Editing an antibody against a Pseudomonas DUF1566 protein

The target is a DUF1566 domain-containing protein from Pseudomonas, possibly just one domain of it: MSIITTINAAQVPALRSPLGGGFFMGLFGLQGKTFALVRAPKAQGFHAETRWGEAGIVIPGAASCVDGLANTRAMAEAGSALGAWALSLSIDGTEDWYLGSRDEIELVYRACKPTGAENWCSFRDGDNPSSLPPGYLYTPSEPAQSPDAAFQEGSEEALEACSYWSSTQHGPLNAWFQYFDVGGQYYARKDYARPAFAVRRIEVTP

The starting binder is an antibody Fv, made of heavy-chain and light-chain variable domains: VH: QVQLQQPGAELVKPGASVKLSCKASGYSRFFPQVHWVKQRPGHGLEWIGEIDVEDGDSNYNEKIQKKATLTADKSSSTAFMQLSSLTSEDSAVYYCARAMSPYQFDVWGAGTTVTVSS VL: DILLTQSPAILSVSPGERVSFSCRASQSFNLEDHWYQQRTNGSPRLLIKYISTSFSGIPSRFSGSGSGTDFTLSINSVESEDIANYYCQQNGWNGLTFGSGTKLEIK

Computed backbone of the complex, before any changes:
Amino acid sequence: MSIITTINAAQVPALRSPLGGGFFMGLFGLQGKTFALVRAPKAQGFHAETRWGEAGIVIPGAASCVDGLANTRAMAEAGSALGAWALSLSIDGTEDWYLGSRDEIELVYRACKPTGAENWCSFRDGDNPSSLPPGYLYTPSEPAQSPDAAFQEGSEEALEACSYWSSTQHGPLNAWFQYFDVGGQYYARKDYARPAFAVRRIEVTP
Amino acid sequence: QVQLQQPGAELVKPGASVKLSCKASGYSRFFPQVHWVKQRPGHGLEWIGEIDVEDGDSNYNEKIQKKATLTADKSSSTAFMQLSSLTSEDSAVYYCARAMSPYQFDVWGAGTTVTVSS
Amino acid sequence: DILLTQSPAILSVSPGERVSFSCRASQSFNLEDHWYQQRTNGSPRLLIKYISTSFSGIPSRFSGSGSGTDFTLSINSVESEDIANYYCQQNGWNGLTFGSGTKLEIK
Repeated sequence: MSIITTINAAQVPALRSPLGGGFFMGLFGLQGKTFALVRAPKAQGFHAETRWGEAGIVIPGAASCVDGLANTRAMAEAGSALGAWALSLSIDGTEDWYLGSRDEIELVYRACKPTGAENWCSFRDGDNPSSLPPGYLYTPSEPAQSPDAAFQEGSEEALEACSYWSSTQHGPLNAWFQYFDVGGQYYARKDYARPAFAVRRIEVTP
Repeated sequence: QVQLQQPGAELVKPGASVKLSCKASGYSRFFPQVHWVKQRPGHGLEWIGEIDVEDGDSNYNEKIQKKATLTADKSSSTAFMQLSSLTSEDSAVYYCARAMSPYQFDVWGAGTTVTVSS
Repeated sequence: DILLTQSPAILSVSPGERVSFSCRASQSFNLEDHWYQQRTNGSPRLLIKYISTSFSGIPSRFSGSGSGTDFTLSINSVESEDIANYYCQQNGWNGLTFGSGTKLEIK
């Protein structure tokens, strides 16, 4: 069984299609490369409510809006159990899972929004510069609920209509999260409990 | 149109407590973050703290003496601030504010004037 | 800790003049400087976000600029309705701080 680490542009599937041990969530750019973002299956890659980490400590290297893998590694090195959990995952032999950054979990929201609830807030003040194509200012109707029944609320792969941690730190006290009912991003204390899910990235070559 | 409704005035005795309310109304049905700001007469703005109305999580200004306890009632779209052990230094206007994006206070209440007098 | 110092405390200008409000942060931070207007007996009103982006509905005579630790709000032609206090704000690693404020007076 081959572990997929690279695909070419012609092999990029439709949104929410199986890819690399999970489901394809969209394309993003990082350090001059294009990546396909993959969300883990719900059964293996979701964590119940837990703290992000210890409040009151700035973790060097955990503040990237785009590089969730780097953030997650920094979290785990600093003793975050949530960061360590994500890095410990093995799903169909794939072991390069991590917690999505602000930009990465925003892609997941657009790809598989679970409910028909109106969007309340913009993502990071109206865009996602890492997304390909770039993100946009939300309206009440955009992004819409996922068209695929498997990802609609109540289905086996549906996100819960709750907030989820990102791996992006915001100062010594807080970390970023996203509401998956109304789409907004905000931050909360690191020592408060929120659920999380894992993602991975697959490099896309021309 | 979104509005934050606050009572206009509260008169309290030194050493007492008061609970201020901030009720959201209008088109926007969700106010996940409510911020509280103190302004003493002739002074500037001082951030007190914030509360997430969705989950009840709060965060306070660590640079000032804690007098406030923030709570929320999601079902009524109302945030509350209880001020305790009041002294004359606590006489001020207390604003609530909403941020549609973090720390960009685009909607403000009219403020509640708290007067602490014997 | 971020300390925001606004100077001067009072600006007195004639109608139609250009005016600038200065805000200095004690530390260099990410681009999160925001500006508020507060008229007498009024609530604060958001004018400029993220240093230079005008909030919806704000007159074009207001603009913001800055980098590093130095930030500026400008009114290119002051009108009588602009009489107010002006506050800068930053979101730092340790939370939120408002500047000391500058009062604009019209001669």

The site on the target combines strands bearing Trp176, Tyr179, Tyr186, Tyr187 and Arg189 with loops bearing Glu118, Trp120, Asp125, His170, Tyr192 and Arg194. It offers aromatic rings for packing and hydrogen bonding, with charges of both signs among them. At the start, the heavy-chain CDR loops make most of the contacts. Numbering runs sequentially along each chain and follows no antibody scheme.

All structures and binding effects here come from computation, not from experiment. Each step edits the template, meaning the best design so far, and is compared with it.

Step 1. What does heavy-chain Ser58→Thr/Met100→Arg do to the starting design? Result: the pair is predicted to strengthen binding greatly. In CDR-H3, Met100 packs against target Trp120, whereas Arg100 hydrogen-bonds to that residue's backbone and rests on target Cys121. Arginine keeps a long chain for packing and adds a polar tip, which plausibly suits a loop with exposed backbone. In CDR-H2, Thr58 retains serine's backbone hydrogen bond to target Tyr192. Elsewhere, heavy-chain Glu50 gains a hydrogen bond to target Tyr187, and heavy-chain Glu62 a salt bridge to target Arg189. The credit cannot be divided between the edits, and both enter the template.

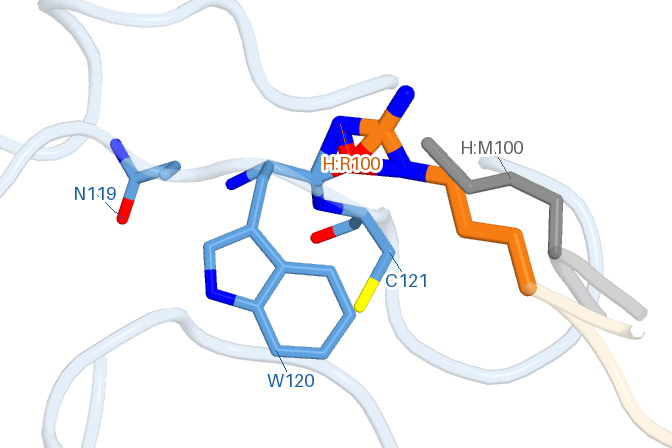
Heavy-chain Met100→Arg beside target Asn119, Trp120 and Cys121, with the old side chain gray, the new one orange and target residues blue. Throughout, dashed lines are the polar contacts of just the one model drawn; some don't hold up in repeat predictions, and the text doesn't count them.

Step 2. How does heavy-chain Gln104→Val with light-chain Trp93→Gly fare? Result: it is predicted to weaken binding. Trp93 in CDR-L3 lies against target Val58, while glycine only grazes target His170, Gly171 and Pro172. Valine gives up Gln104's faint contact with target Asp125. New hydrogen bonds form elsewhere, but heavy-chain Glu50 and Pro102 both leave target Tyr187. Removing the large indole ring may cost useful packing, though its effect is not isolated. The template stands.

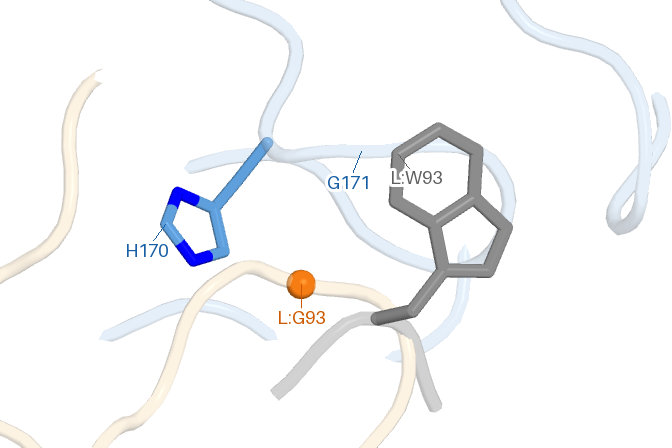
Light-chain Trp93→Gly near target His170 and Gly171, with the old binder laid onto the new pose.

Step 3. What follows from heavy-chain Phe30→Met/Thr58→Glu? Result: the change is computed to be unfavorable. Phe30 in CDR-H1 only brushes target Trp120, and methionine finds no steady partner. Glu58 keeps the bond to target Tyr192, as a backbone interaction can survive a change of side chain. The clearer losses are next door: heavy-chain Asn59 loses its hydrogen bond to target Asn174, and Glu50 lets go of target Tyr187. Extra negative charge in an already acidic CDR-H2 may contribute. Neither edit is kept.

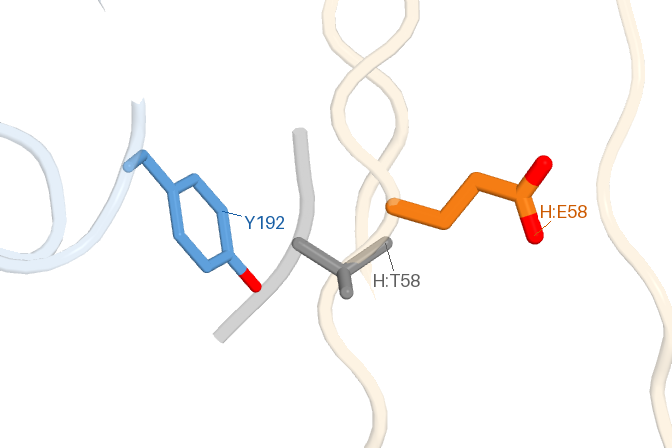
Heavy-chain Thr58→Glu beside target Tyr192.

Step 4. What happens with heavy-chain Arg100→Pro and light-chain Trp93→Glu? Result: these edits are predicted to be severely damaging. Proline loses arginine's hydrogen bond to the target Trp120 backbone and hardly reaches target Cys121. It has no hydrogen-bond donor and also restricts the loop's shape. Glu93 sits against target Pro172 where tryptophan met target Val58, placing a charge by a nonpolar ring. Heavy-chain Asn59 again loses its bond to target Asn174. Either edit could be responsible, and both are dropped.

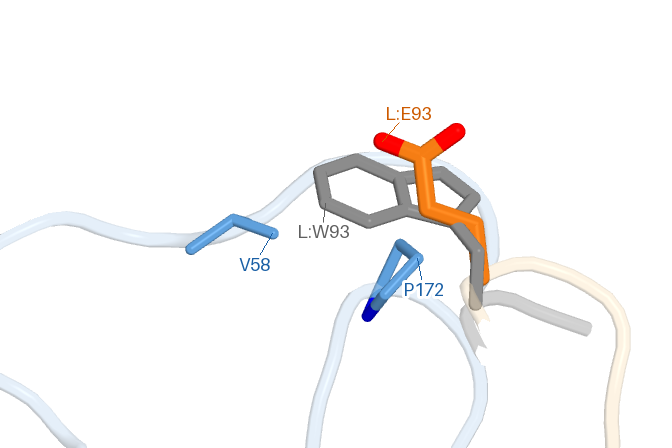
Light-chain Trp93→Glu with target Val58 and Pro172.

Step 5. How does the template respond to heavy-chain Pro32→Asn/Tyr103→Arg? Result: predicted binding weakens. Asn32 packs on target Trp120 and Tyr179, just as proline does. Tyr103 in CDR-H3 lies against target His170 and Tyr187 and hydrogen-bonds to the histidine. Arginine instead bonds to target Tyr186 and Tyr187, keeping the Tyr187 packing but abandoning His170. Heavy-chain Glu50 and Asn59 also lose their hydrogen bonds to the target. A ring spanning both neighbors may fit better than a flexible charged chain. The template is unchanged.

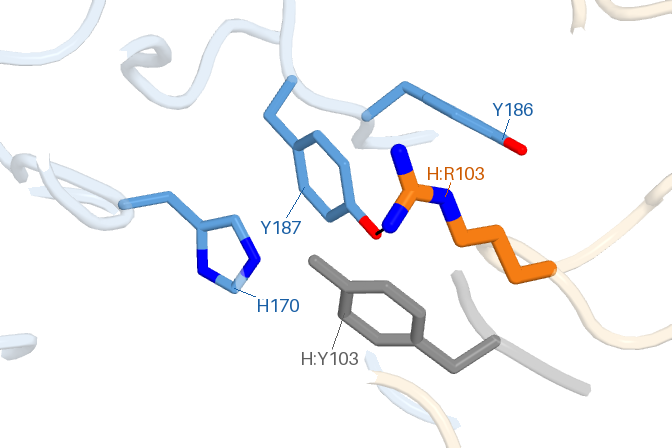
Heavy-chain Tyr103→Arg among target His170, Tyr186 and Tyr187.

Step 6. What is the effect of heavy-chain Pro102→Arg/Tyr103→Phe? Result: it is computed to be highly unfavorable. In the template, Pro102 nestles against target Trp176, Tyr186 and Tyr187, an aromatic patch well suited to a compact nonpolar ring. Arginine is much longer and charged, and phenylalanine lacks the hydroxyl that lets Tyr103 bond to target His170. The variant cannot be placed reliably on the target, so these explanations rest on the old contacts alone. The edits are discarded.

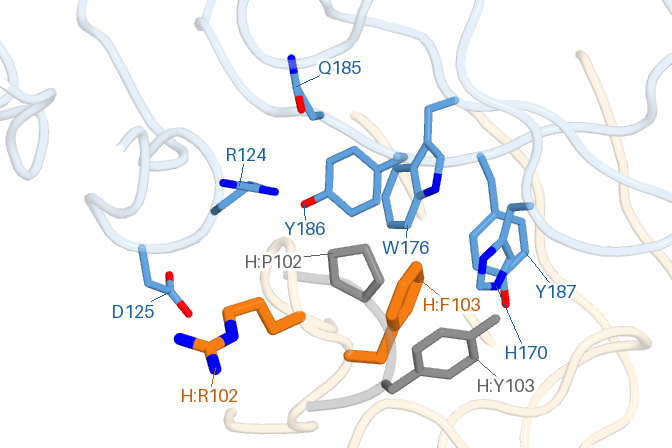
Heavy-chain Pro102→Arg/Tyr103→Phe with target Arg124, Asp125, His170, Trp176, Gln185, Tyr186 and Tyr187.

Step 7. What comes of heavy-chain Ser28→Arg with light-chain Leu31→Asp? Result: the combination is predicted to be advantageous. Ser28 in CDR-H1 has no steady contact, but the longer, positive arginine reaches target Glu118 and forms a salt bridge. Position 31 in CDR-L1 has no steady partner as either leucine or aspartate. The salt bridge is the likelier explanation, although an indirect light-chain effect cannot be excluded. Both edits join the template.

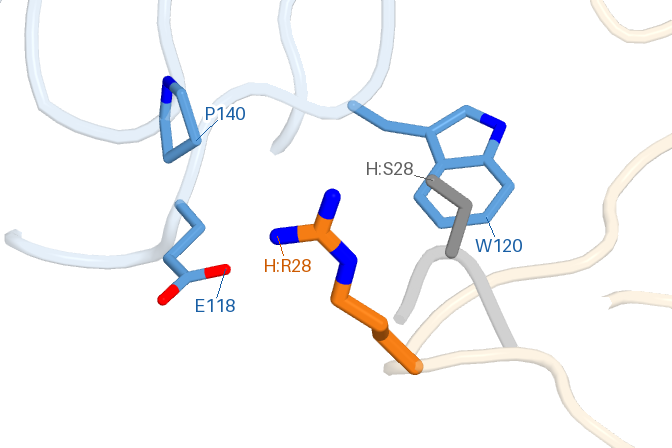
Heavy-chain Ser28→Arg near target Glu118, Trp120 and Pro140.

Step 8. Where does heavy-chain Phe31→Ser/Asp57→Tyr lead? Result: it is predicted to weaken binding. Asp57 in CDR-H2 rests on target Tyr192 and forms a salt bridge with target Arg194. Tyrosine keeps the packing, extends it to target Ala188 and bonds to the target Arg189 backbone, but has no charge to offer Arg194. Ser31 touches target Tyr186, whereas Phe31 has no steady contact. Target Tyr187 trades heavy-chain Glu50 for light-chain partners, and heavy-chain Thr58 loses its backbone bond to target Tyr192. The new contacts apparently do not repay these losses, and the template stays.

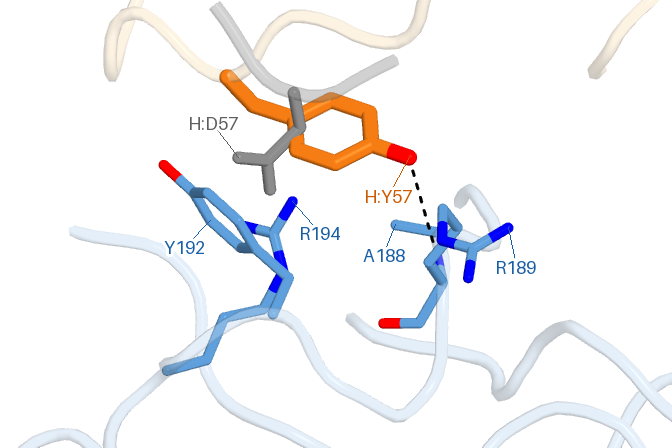
Heavy-chain Asp57→Tyr with target Ala188, Arg189, Tyr192 and Arg194.

Step 9. What does heavy-chain Pro32→Thr with light-chain Asn94→Asp bring? Result: predicted binding falls sharply. Thr32 packs on target Tyr179 as proline does, and position 94 in CDR-L3 just skims target Pro172 before and after. The contacts do not explain the result. Lost rigidity in CDR-H1 or the added charge in CDR-L3 are only possibilities. Neither edit is carried forward.

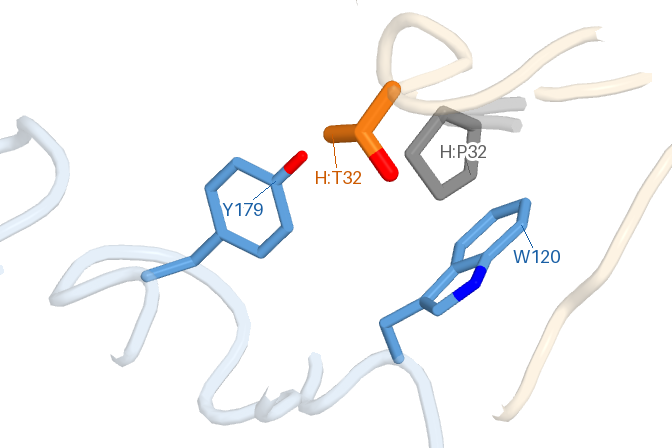
Heavy-chain Pro32→Thr beside target Trp120 and Tyr179.

Step 10. How does heavy-chain Gln33→Phe fare alongside light-chain Asn94→Asp? Result: this pairing is predicted to be very damaging. Gln33 hydrogen-bonds to target Tyr179 and packs on target Tyr186. Phenylalanine keeps the packing and adds target Phe177, but cannot make the bond. Heavy-chain Glu50 loses target Tyr187, and Thr58 loses a hydrogen bond to target Tyr192. Asp94 still only skims target Pro172, yet it appears in both this step and the previous one, so Phe33 cannot take the blame alone. The template is retained.

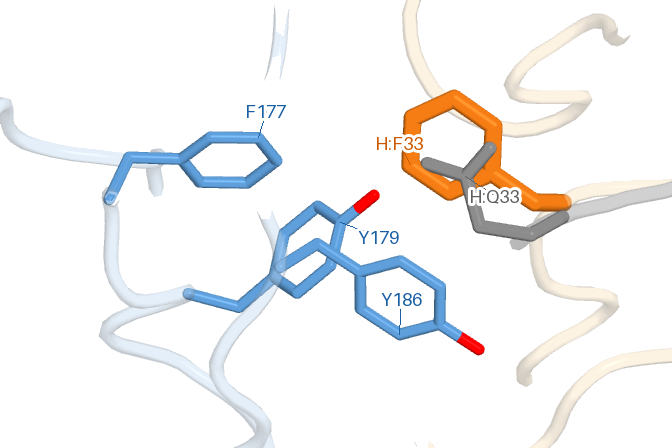
Heavy-chain Gln33→Phe among target Phe177, Tyr179 and Tyr186.

Step 11. What results from heavy-chain Ala99→Leu/Tyr103→Thr? Result: the edits are computed to be strongly unfavorable. Leu99, though larger, touches target Tyr186 as lightly as alanine does. Thr103 loses tyrosine's contacts with target His170 and Tyr187, and heavy-chain Glu50 also parts from Tyr187. Threonine has a hydroxyl but seems too short to deliver it, and it has no ring for packing. Both edits are set aside.

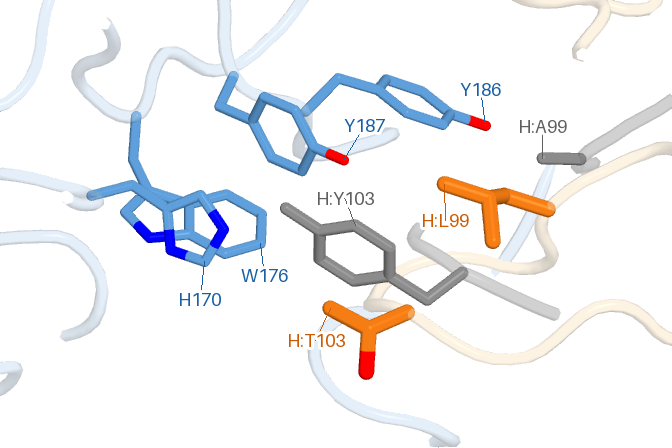
Heavy-chain Ala99→Leu/Tyr103→Thr with target His170, Trp176, Tyr186 and Tyr187.

Step 12. What does heavy-chain Phe30→His/Asn59→Lys do? Result: it is predicted to weaken binding greatly. In the current template, Phe30 packs against target Tyr179 and Val182, while Asn59 bonds to target Asn174 and lies against target Arg189. Histidine is more polar than phenylalanine, and lysine could bring a positive charge near that arginine. The variant yields no trustworthy pose in which to check either idea. The template stands.

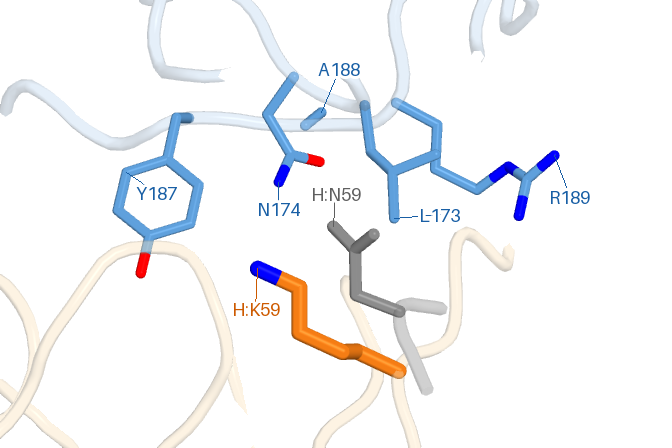
Heavy-chain Asn59→Lys near target Leu173, Asn174, Tyr187, Ala188 and Arg189.

Step 13. What is the outcome of heavy-chain Pro32→Ser/Ser101→Lys? Result: the pair is predicted to be damaging. Ser101 makes only glancing contact with target Asp125 and Tyr186, whereas lysine forms a salt bridge with Asp125 and packs on target Cys121. At position 32, serine rests on target Trp120 in place of proline's partner, target Tyr179. A looser CDR-H1 may outweigh the new bridge, or lysine may carry its own cost. Neither edit is kept.

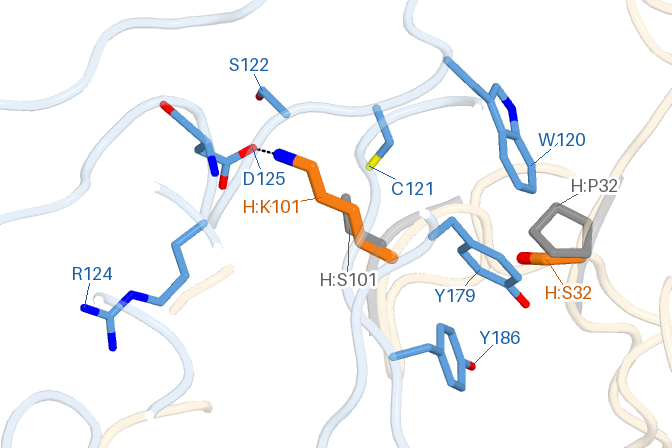
Heavy-chain Pro32→Ser/Ser101→Lys with target Trp120, Cys121, Ser122, Arg124, Asp125, Tyr179 and Tyr186.

Step 14. What happens with heavy-chain Pro32→Leu/Asp57→Pro? Result: a large loss of binding is predicted. Leu32 gives up target Tyr179 and only grazes target Trp120. Pro57 still packs on target Tyr192 but, like tyrosine in step 8, cannot form the salt bridge to target Arg194. Heavy-chain Glu62 also loses contact with target Leu173. Moving prolines may reshape both loops, and the edits are dropped.

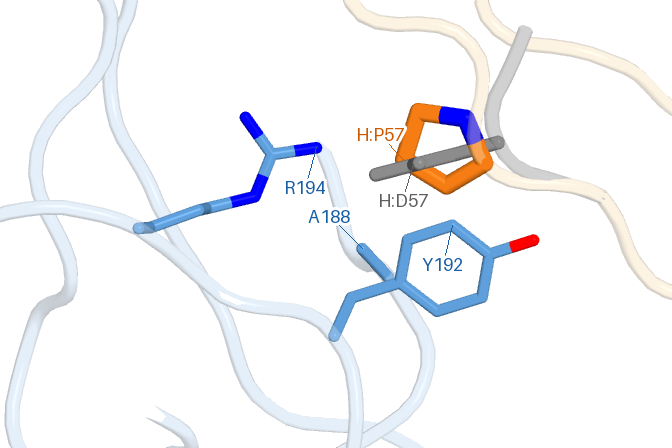
Heavy-chain Asp57→Pro beside target Ala188, Tyr192 and Arg194.

The best design is the template from step 7, carrying heavy-chain Ser28→Arg/Ser58→Thr/Met100→Arg and light-chain Leu31→Asp. It is predicted to bind much more strongly than the start, with moderate confidence in the modelled interface.

Its sequence is: VH: QVQLQQPGAELVKPGASVKLSCKASGYRRFFPQVHWVKQRPGHGLEWIGEIDVEDGDTNYNEKIQKKATLTADKSSSTAFMQLSSLTSEDSAVYYCARARSPYQFDVWGAGTTVTVSS VL: DILLTQSPAILSVSPGERVSFSCRASQSFNDEDHWYQQRTNGSPRLLIKYISTSFSGIPSRFSGSGSGTDFTLSINSVESEDIANYYCQQNGWNGLTFGSGTKLEIK

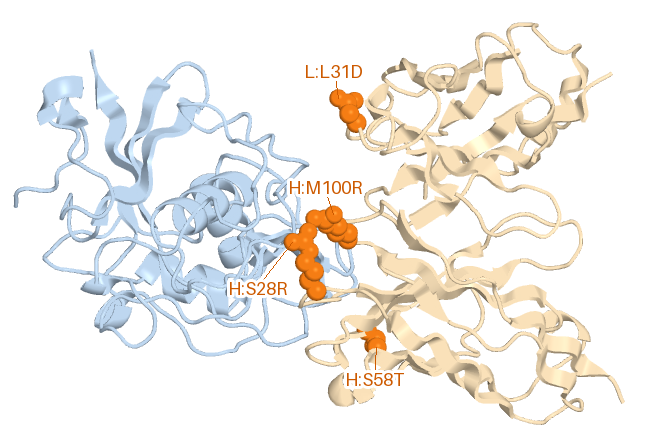
The whole final complex, with the target pale blue, the binder pale orange and side chains that differ from the start as orange spheres.

What does this target want from a binder? Because the edits came in pairs, the preferences at single positions are inferences. On the target's aromatic strands, the predictions favor compact prolines at heavy-chain 32 and 102, a hydrogen-bonding glutamine at 33, and a tyrosine at 103 that spans target His170 and Tyr187. Heavy-chain Phe30 and light-chain Trp93 supply further ring packing.

Around these, the predictions favor long positive side chains at heavy-chain 28 and 100, reaching target Glu118 and the Trp120 backbone. Acidic heavy-chain Asp55 and Asp57 suit target Arg194, and Glu62 suits target Arg189. Heavy-chain Glu50, Thr58 and Asn59 provide hydrogen bonds to target Tyr187, Tyr192 and Asn174.

The predictions argue against replacing those prolines and rings, removing the charge at heavy-chain 57, or placing acids at light-chain 93 or 94. They also warn against judging an edit by its new contacts alone: every variant seen to lose the bond between heavy-chain Glu50 and target Tyr187 is predicted to bind more weakly, whatever it gains elsewhere.